User: The target is a PadR family transcriptional regulator from Micrococcales: MSRTSKTRYAVLGMLTHGPMTGYRLREEINGSVGHFWRESFGQLYPTLAQLEDEGLVRRTGTTRSDPFELTDAGRGALRTWLAGEAESLTPERNELLLQLFFGREAPPGVLQGHLRRHWEALEQARSRYAALEQLVLAQDSPDRTYWLITVRHGIALVDATLAWNADASALLEEDLP
The starting design is a 63-residue minibinder: DKEKIIKALKKMLDDMKKNKKTSPELIDKLRDLIKAAESGEYSSRETLFAAMRLFGEADKEQQ

This is the structural model for those sequences.
């Protein structure tokens, strides 16, 4: 069977927290995993229809506004997926690195400006991750460890990128005539 | 721990106010989240997921 989209597993995973409408699923997925997982929500309702056809989710009532809930088969499918190796890593497309690679063609001062603005954005992201870490640590939930792993991955990436930005900025200053 | 959650959110609010690029709408949303957490309208889990949504919006606007 072709499984070219991982939207189904975001849906199944989110429904372990309780029944949700399609609208609520969109909002919860974007919020909870959005810091590491960019989801295309054009496929959300087709995915829900397919999961329902497969018996992995069901509506809790008779109307289109009624929430979906996870079935026992759906929980089993989620657990099977969790036991498997991740099939793909999203290729990274970093426009700033592309600009820096061709940086000899940049007007004077431009790359330094790009790095400074990037630093400011990273500091804001770091502050947001620090707040998220505290919020997760305050949870009394069996899920706390798993949420913390994903948040701390974000912190580690931002901290590493801050260190890189400082080094890149210093290299540009050393390269001045 | 509700007190630690509120403290973390208030610190984030202070940090966002220092950044001139932060939209007033995000600041207002964070204030509303803090109020909902203080009043008990949001549970600890609801506060976490609402913060994650808000911070996802903030990340997109800072790009």
């Amino acid at each position: 069977m072709s499984r070219t989209s991982k939207t189904r597993y975001a849906v199944l995973g989110m429904l372990t927290h309780g029944p949700m409408t399609g609208y609520r699923l969109r909002e919860e997925i974007n919020g909870s995993v959005g810091h590491f997982w960019r989801e295309s929500f054009g496929q959300l309702y087709p995915t829900l229809a397919q999961l329902e056809d497969e018996g992995l989710v069901r509506r809790t009532g008779t109307t289109r506004s009624d929430p979906f809930e996870l079935t026992d088969a759906g929980r089993g499918a989620l657990r099977t997926w969790l036991a498997g190796e991740a099939e793909s890593l999203t290729p990274e497309r970093n426009e700033l690195l592309l600009q820096l690679f061709f940086g000899r063609e940049a007007p004077p001062g431009v790359l330094q400006g790009h790095l400074r603005r990037h630093w400011e954005a990273l500091e804001q992201a770091r502050s947001r991750y620090a707040a998220l870490e505290q919020l997760v640590l305050a949870q009394d939930s069996p899920d706390r460890t798993y949420w913390l792993i994903t948040v701390r991955h974000g912190i580690a990436l931002v901290d590493a990128t801050l260190a890189w930005n400082a080094d890149a900025s210093a290299l540009l200053e050393e390269d001045l005539p | 721990d509700k007190e630690k959650i509120i403290k973390a959110l208030k610190k984030m609010l202070d940090d966002m106010k220092k950044n001139k690029k932060t939209s007033p709408e995000l600041i207002d949303k964070l204030r509303d989240l803090i109020k909902a957490a203080e009043s008990g309208e949001y549970s600890s889990r609801e506060t976490l997921f609402a913060a994650m949504r808000l911070f996802g919006e903030a990340d997109k606007e800072q790009q």
Where do they meet?

Reply: The site is mostly helical, covering target residues around R24 to R38 and Q124 to Q139, plus W147. The binder faces it with helices 1 and 3. All structures and binding effects here come from computational prediction, with no laboratory measurement behind them.

User: What does the first round, N19->L/L48->Q, do to the binder?

Reply: It brings a large predicted loss, with no reliable pose. Binder N19 starts in a loop against target Q124, while L48, on helix 3, nestles among target L135, V136, Q139 and W147. Polar glutamine probably suits that largely hydrophobic patch poorly.

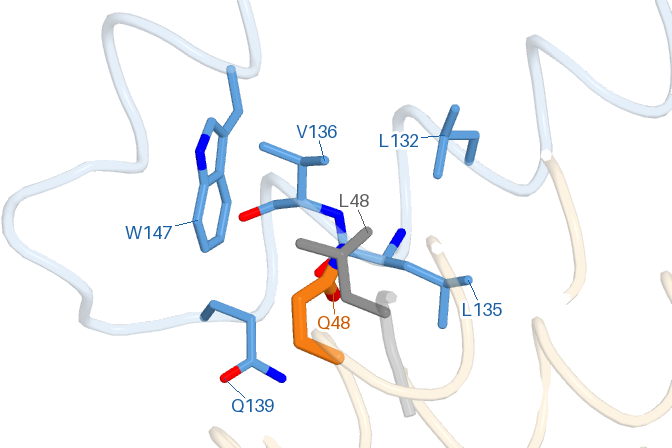
L48->Q near target L135, V136 and W147, with the old side chain gray, the new one orange and target residues blue. In every panel, a dashed line is a polar contact in that particular model; the discussion ignores those that don't recur across predictions.

User: And A8->V/L48->G/D59->E?

Reply: Predicted affinity falls sharply, and the placement becomes uncertain. Glycine removes the hydrophobic side chain at 48, and glutamate lengthens the acid that pairs with target R128. Valine enlarges a helix 1 residue that only grazes the target. Any of these could contribute.

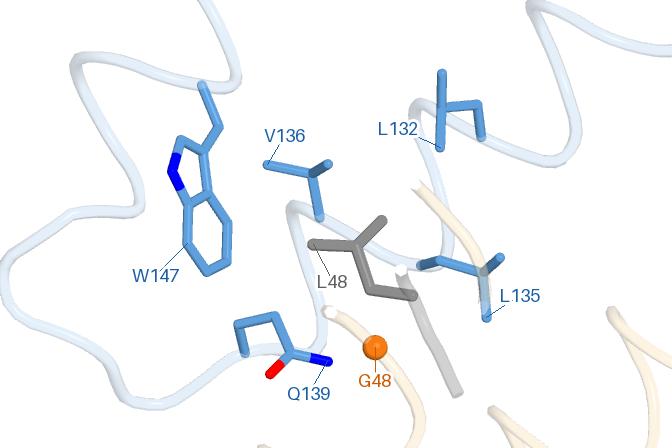
L48->G beside target L135, V136 and W147.

User: What about M12->T/A51->L/F55->I?

Reply: A predicted loss, again without a dependable pose. Binder M12 and F55 both lie against target R128 and A131, and shorter, branched replacements may cover them less well. Leucine adds bulk at 51, near target L132 and L135.

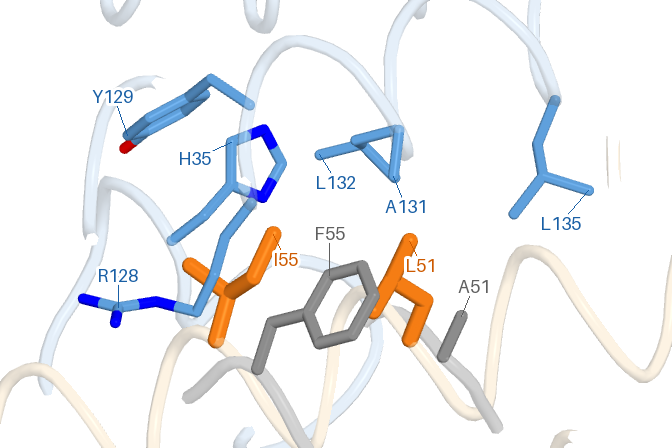
F55->I and A51->L near target R128, L132 and L135.

User: How does D1->V/D59->W fare?

Reply: Predicted affinity falls, and no pose is convincing. Binder D1 bonds to target A138 through its backbone, which valine could also do. Tryptophan, however, cannot replace D59's salt bridge with target R128, making it the likelier cause.

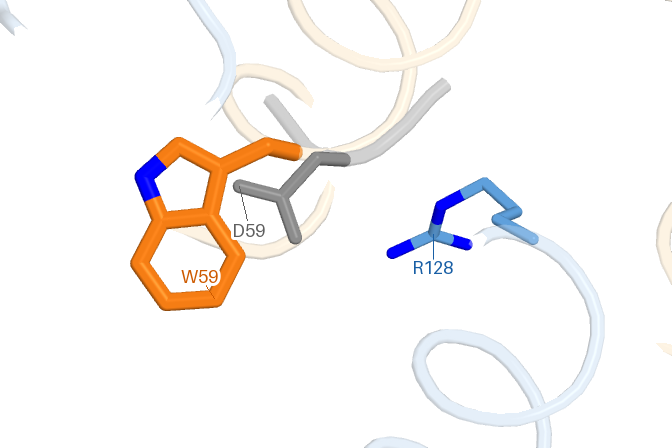
D59->W beside target R128.

User: What happens with L48->Q/A51->S/A58->V?

Reply: The predicted loss is large, with no settled pose. Binder positions 48 and 51 turn polar beside the target's leucines, and A58 grows next to target R128. Every replacement of L48 has accompanied a steep predicted loss, though always alongside other mutations.

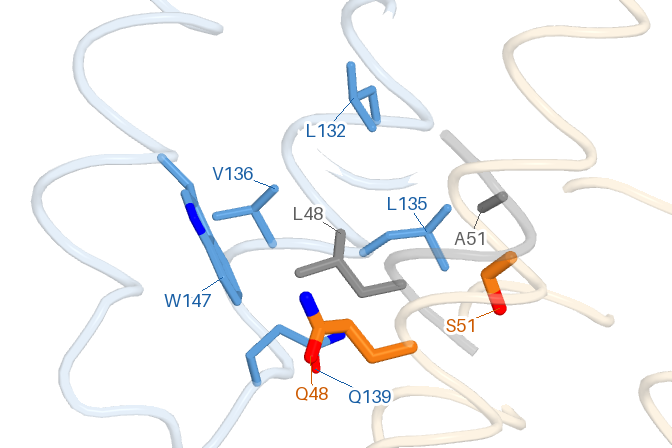
L48->Q and A51->S near target L132, L135 and W147.

User: And F49->W/A51->K?

Reply: Predicted affinity drops steeply, leaving the pose unresolved. Binder F49 rests against target H17, S32 and W147, where tryptophan may be too big. Lysine also brings a charge toward the hydrophobic target residues L132 and L135.

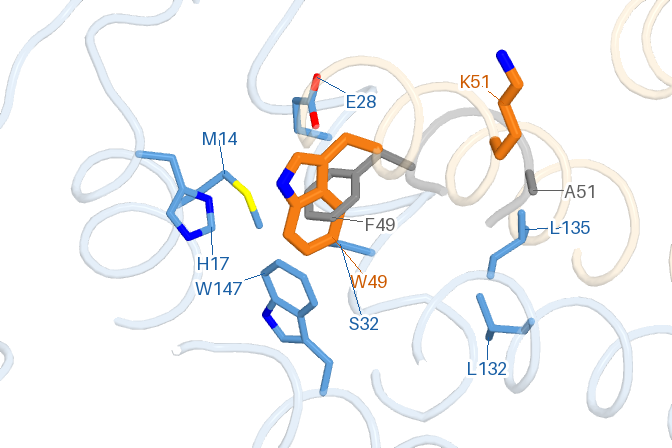
F49->W and A51->K near target S32, L135 and W147.

User: What comes of I5->F/F55->Q?

Reply: A predicted loss, with no trustworthy pose. Binder I5, on helix 1, meets target L135 and A138, and a ring may fit there awkwardly. Glutamine at 55 gives up the aromatic surface covering target R128, A131 and L132.

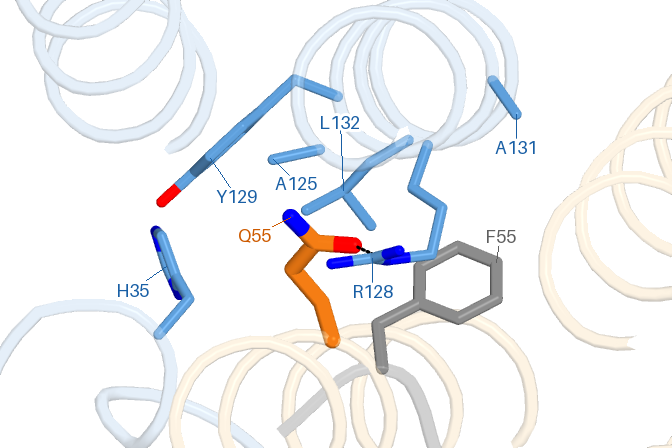
F55->Q near target R128, A131 and L132.

User: How about F49->I/R53->E/D59->V?

Reply: Predicted affinity falls a long way, and the pose is unreliable. The binder loses its ring at 49 and the charge that pairs with target R128. Position 53 also turns acidic, which could repel its former partner, target E28.

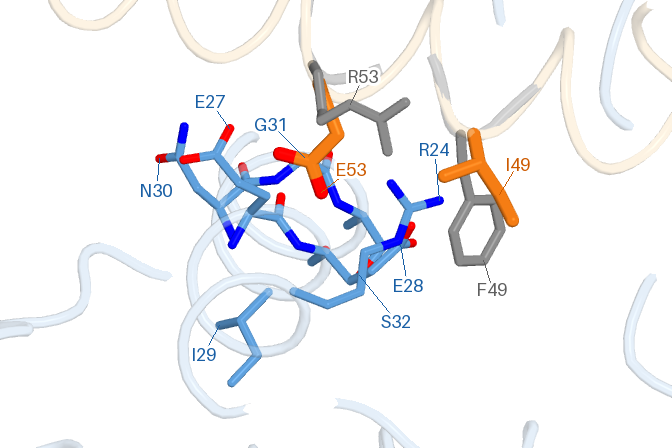
F49->I and R53->E, laid onto the earlier design's pose, near target E27, E28 and S32.

User: What does N19->D/G56->V do?

Reply: It gives a predicted gain and becomes the best design so far. Binder D19 stays against target Q124. V56 reaches target G34, where glycine made no steady contact, and neighboring F55 trades target A131 for H35 and Y129. Valine plausibly fills a gap, though either mutation could be responsible.

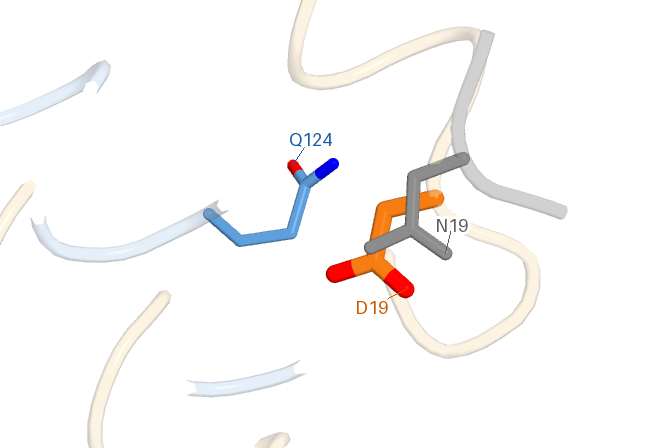
N19->D beside target Q124.

User: Building on that, A8->G/M12->L/D15->A?

Reply: Predicted affinity rises, so these mutations are kept too. Binder L12 preserves the packing on target R128 and A131. A15 gives up a hydrogen bond to target S127 but touches both S127 and R128, while G8 loosens contact with target L135.

Elsewhere, binder K11 meets target A130 and A131, and D19 forms a salt bridge with target R128, although I5 and A58 lose contacts. Smaller side chains may let helix 1 settle differently.

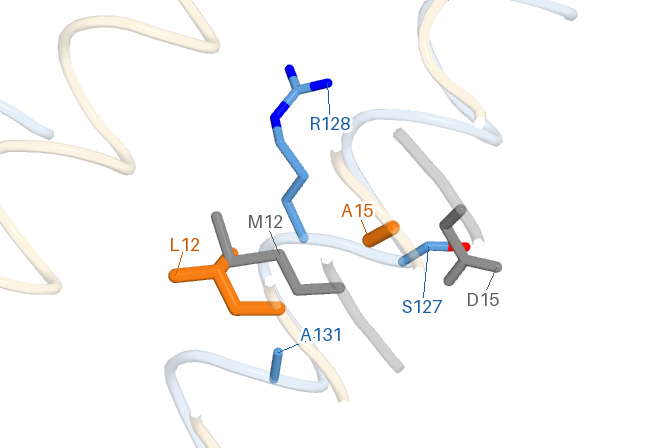
M12->L and D15->A against target S127, R128 and A131.

User: And M52->G/Q62->S?

Reply: A large predicted gain makes this the best design so far. Binder M52 lay against target G31, S32 and L132, whereas glycine only brushes target N30 and G31. Position 62 stays peripheral. Binder R53 gains packing on target E27 and a salt bridge with E28, and D19 gains a backbone hydrogen bond to target Q124. Removing methionine may let helix 3 seat better, though that mutation is not isolated.

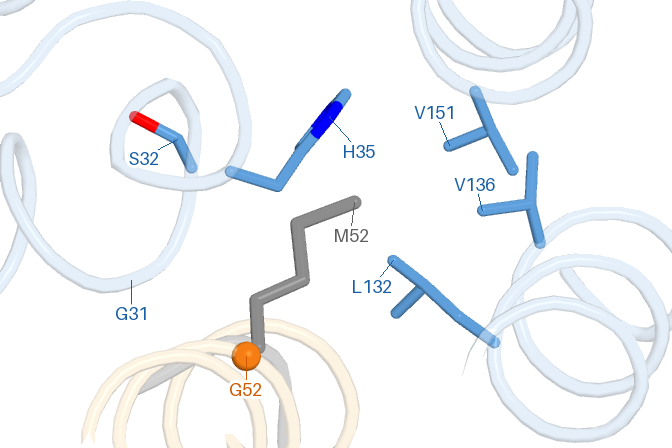
M52->G near target G31, S32 and L132.

User: From there, L9->E/V56->L?

Reply: Predicted affinity falls sharply. Binder E9 largely loses leucine's contact with target L135, a poor partner for a charge. L56 keeps target G34 but trades R38 for N30, and binder D59 loses its salt bridge with target R38. The longer side chain may displace helix 3.

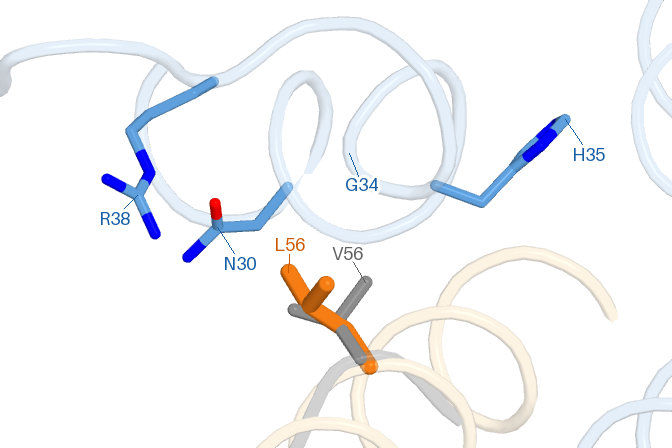
V56->L near target N30, G34 and R38.

User: What about M16->F/K20->P?

Reply: Predicted affinity is essentially unchanged, and the mutations are not kept. Binder F16, on helix 1, now leans on target R128, and P20, in the loop, skims target Q124. Extra contact here brings no evident benefit.

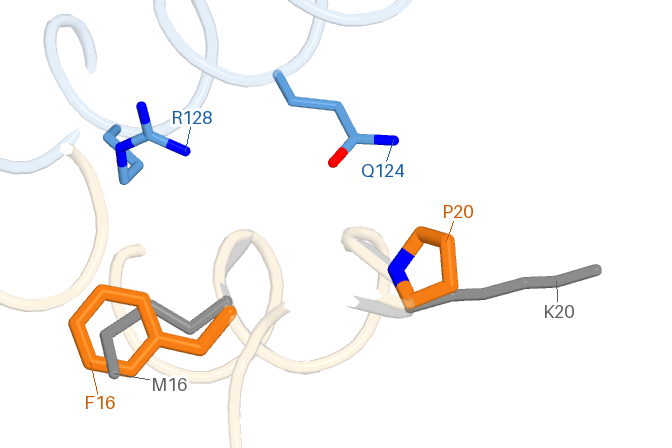
M16->F and K20->P near target Q124 and R128.

User: How does R53->K/F55->L/D59->R turn out?

Reply: As a large predicted loss, with no credible pose. Lysine keeps the charge at 53 but may not reproduce arginine's bonds to target E27 and E28. Leucine removes the ring at 55, and binder R59 would face like charges at target R38 and R128, both partners of D59.

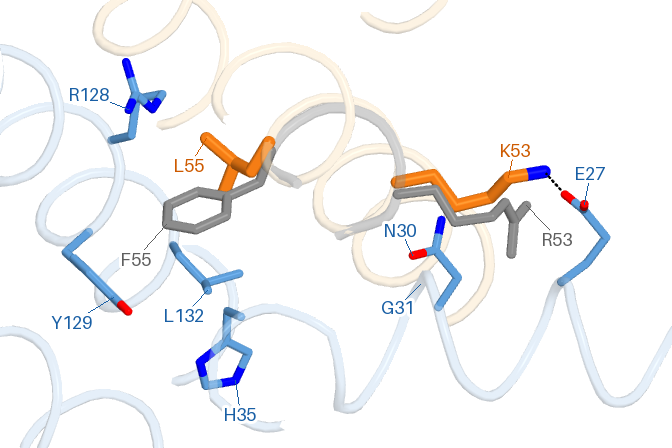
R53->K and F55->L near target E27, H35 and Y129.

User: And L9->M/R53->Y?

Reply: Predicted affinity drops heavily. Binder Y53 touches target N30 but loses the salt bridges with target E27 and E28, consistent with that acidic pair favoring arginine. M9 is hydrophobic yet scarcely reaches target L135, so shape may matter there too.

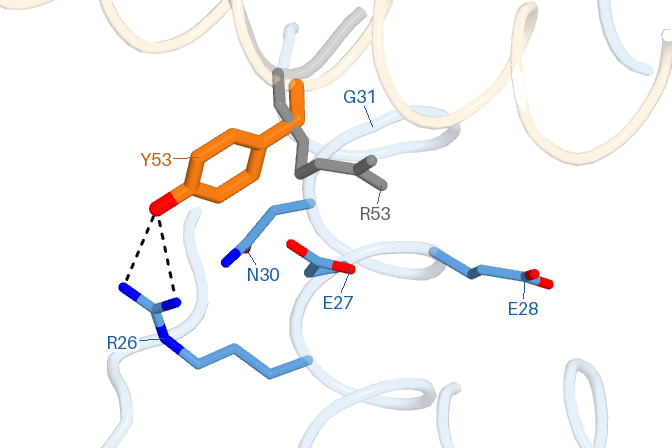
R53->Y near target E27, E28 and N30.

User: What follows from D19->N/F55->T?

Reply: A large predicted loss. Binder N19 still hydrogen-bonds to target Q124 but, being neutral, loses the salt bridge with target R128. T55 retains target Y129 while losing H35, R128 and L132, probably because it cannot span what the ring does.

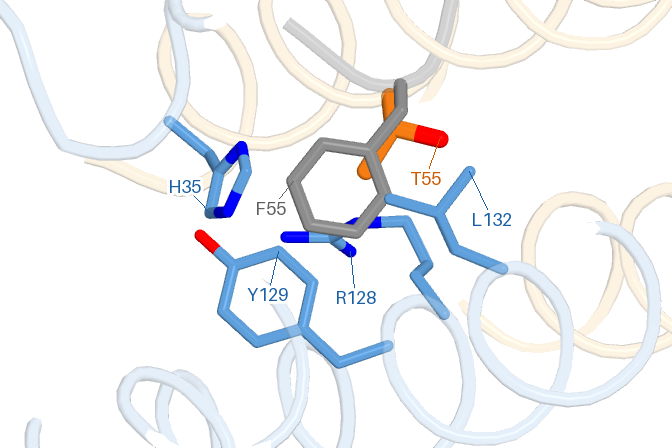
F55->T among target H35, R128, Y129 and L132.

User: What about K11->V/A51->G?

Reply: Predicted affinity falls steeply. Binder V11 keeps target A131 but loses A130, and G51 stays marginal to target L135. Binder S44 and R45 also lose their hydrogen bonds to target Q139. Glycine may loosen helix 3, but the local contacts do not fully explain the result.

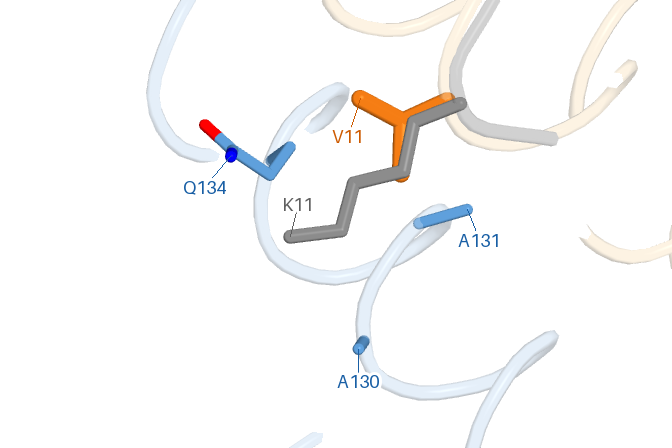
K11->V near target A130, A131 and Q134.

User: And K18->H/V56->W/K60->D?

Reply: The predicted loss is large. Binder H18 remains peripheral, W56 still meets target G34 and R38, and D60 even adds a salt bridge with target R38. These contacts do not explain the outcome, though tryptophan, like leucine, may be too bulky at 56.

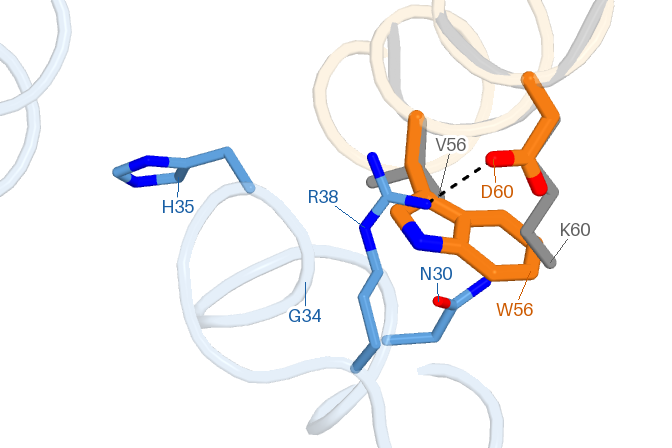
V56->W and K60->D near target G34 and R38.

User: What does S44->K/R53->H do?

Reply: It lowers predicted affinity. Binder K44 keeps the backbone bond to target Q139 and swaps serine's side-chain bond for a salt bridge with target D140. H53 hydrogen-bonds to target N30 but gives up target E27 and E28, which probably outweighs the new pairing.

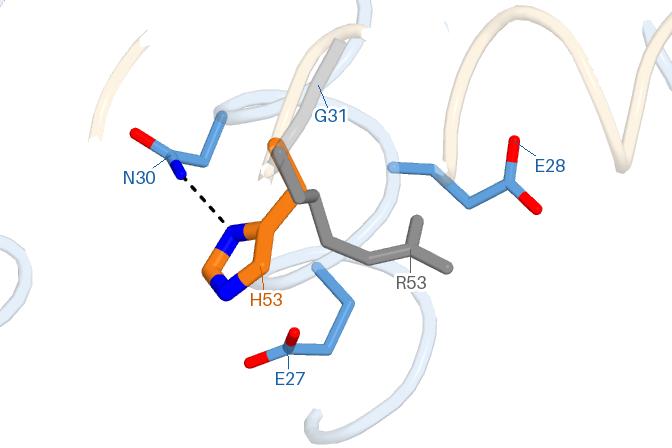
R53->H near target E27, E28 and N30.

User: Which design comes out best, and what does this target want?

Reply: The best is the round 11 design: DKEKIIKGLKKLLDAMKKDKKTSPELIDKLRDLIKAAESGEYSSRETLFAAGRLFVEADKESQ

It carries A8->G/M12->L/D15->A/N19->D/M52->G/G56->V/Q62->S, with a confidently modelled interface and a large predicted gain over the start.

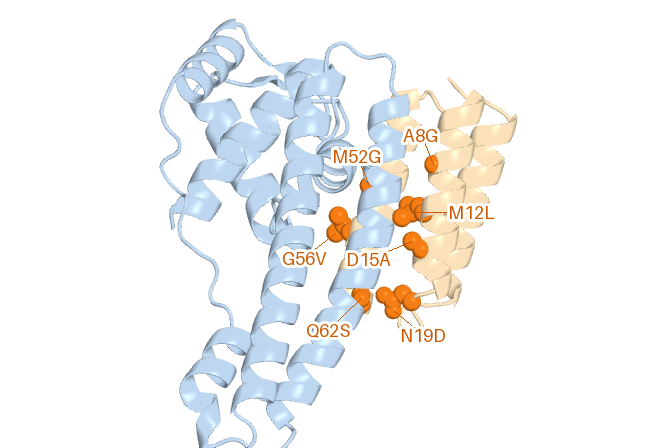
The final complex, with the target pale blue, the binder pale orange and side chains that differ from the start as orange spheres.

Because mutations came in groups, each preference is an inference. The predictions favor a hydrophobic center: binder L9 and L48 on target L135, F49 by target W147, and F55 across target H35, R128, Y129 and L132. Around it, they favor arginine at binder 53 for target E27 and E28, aspartate at 19 for target R128, and aspartate at 59 for target R38 and R128. Binder S44 and R45 hold target Q139, while K11, L12 and A15 line the target helix from S127 to A131.

They also favor compact binder residues on helix 3: alanine at 51, glycine at 52 and valine at 56. They disfavor polar residues or glycine at 48, losing the ring at 55, anything bulkier than valine at 56, and replacing the charged residues at 19, 53 and 59.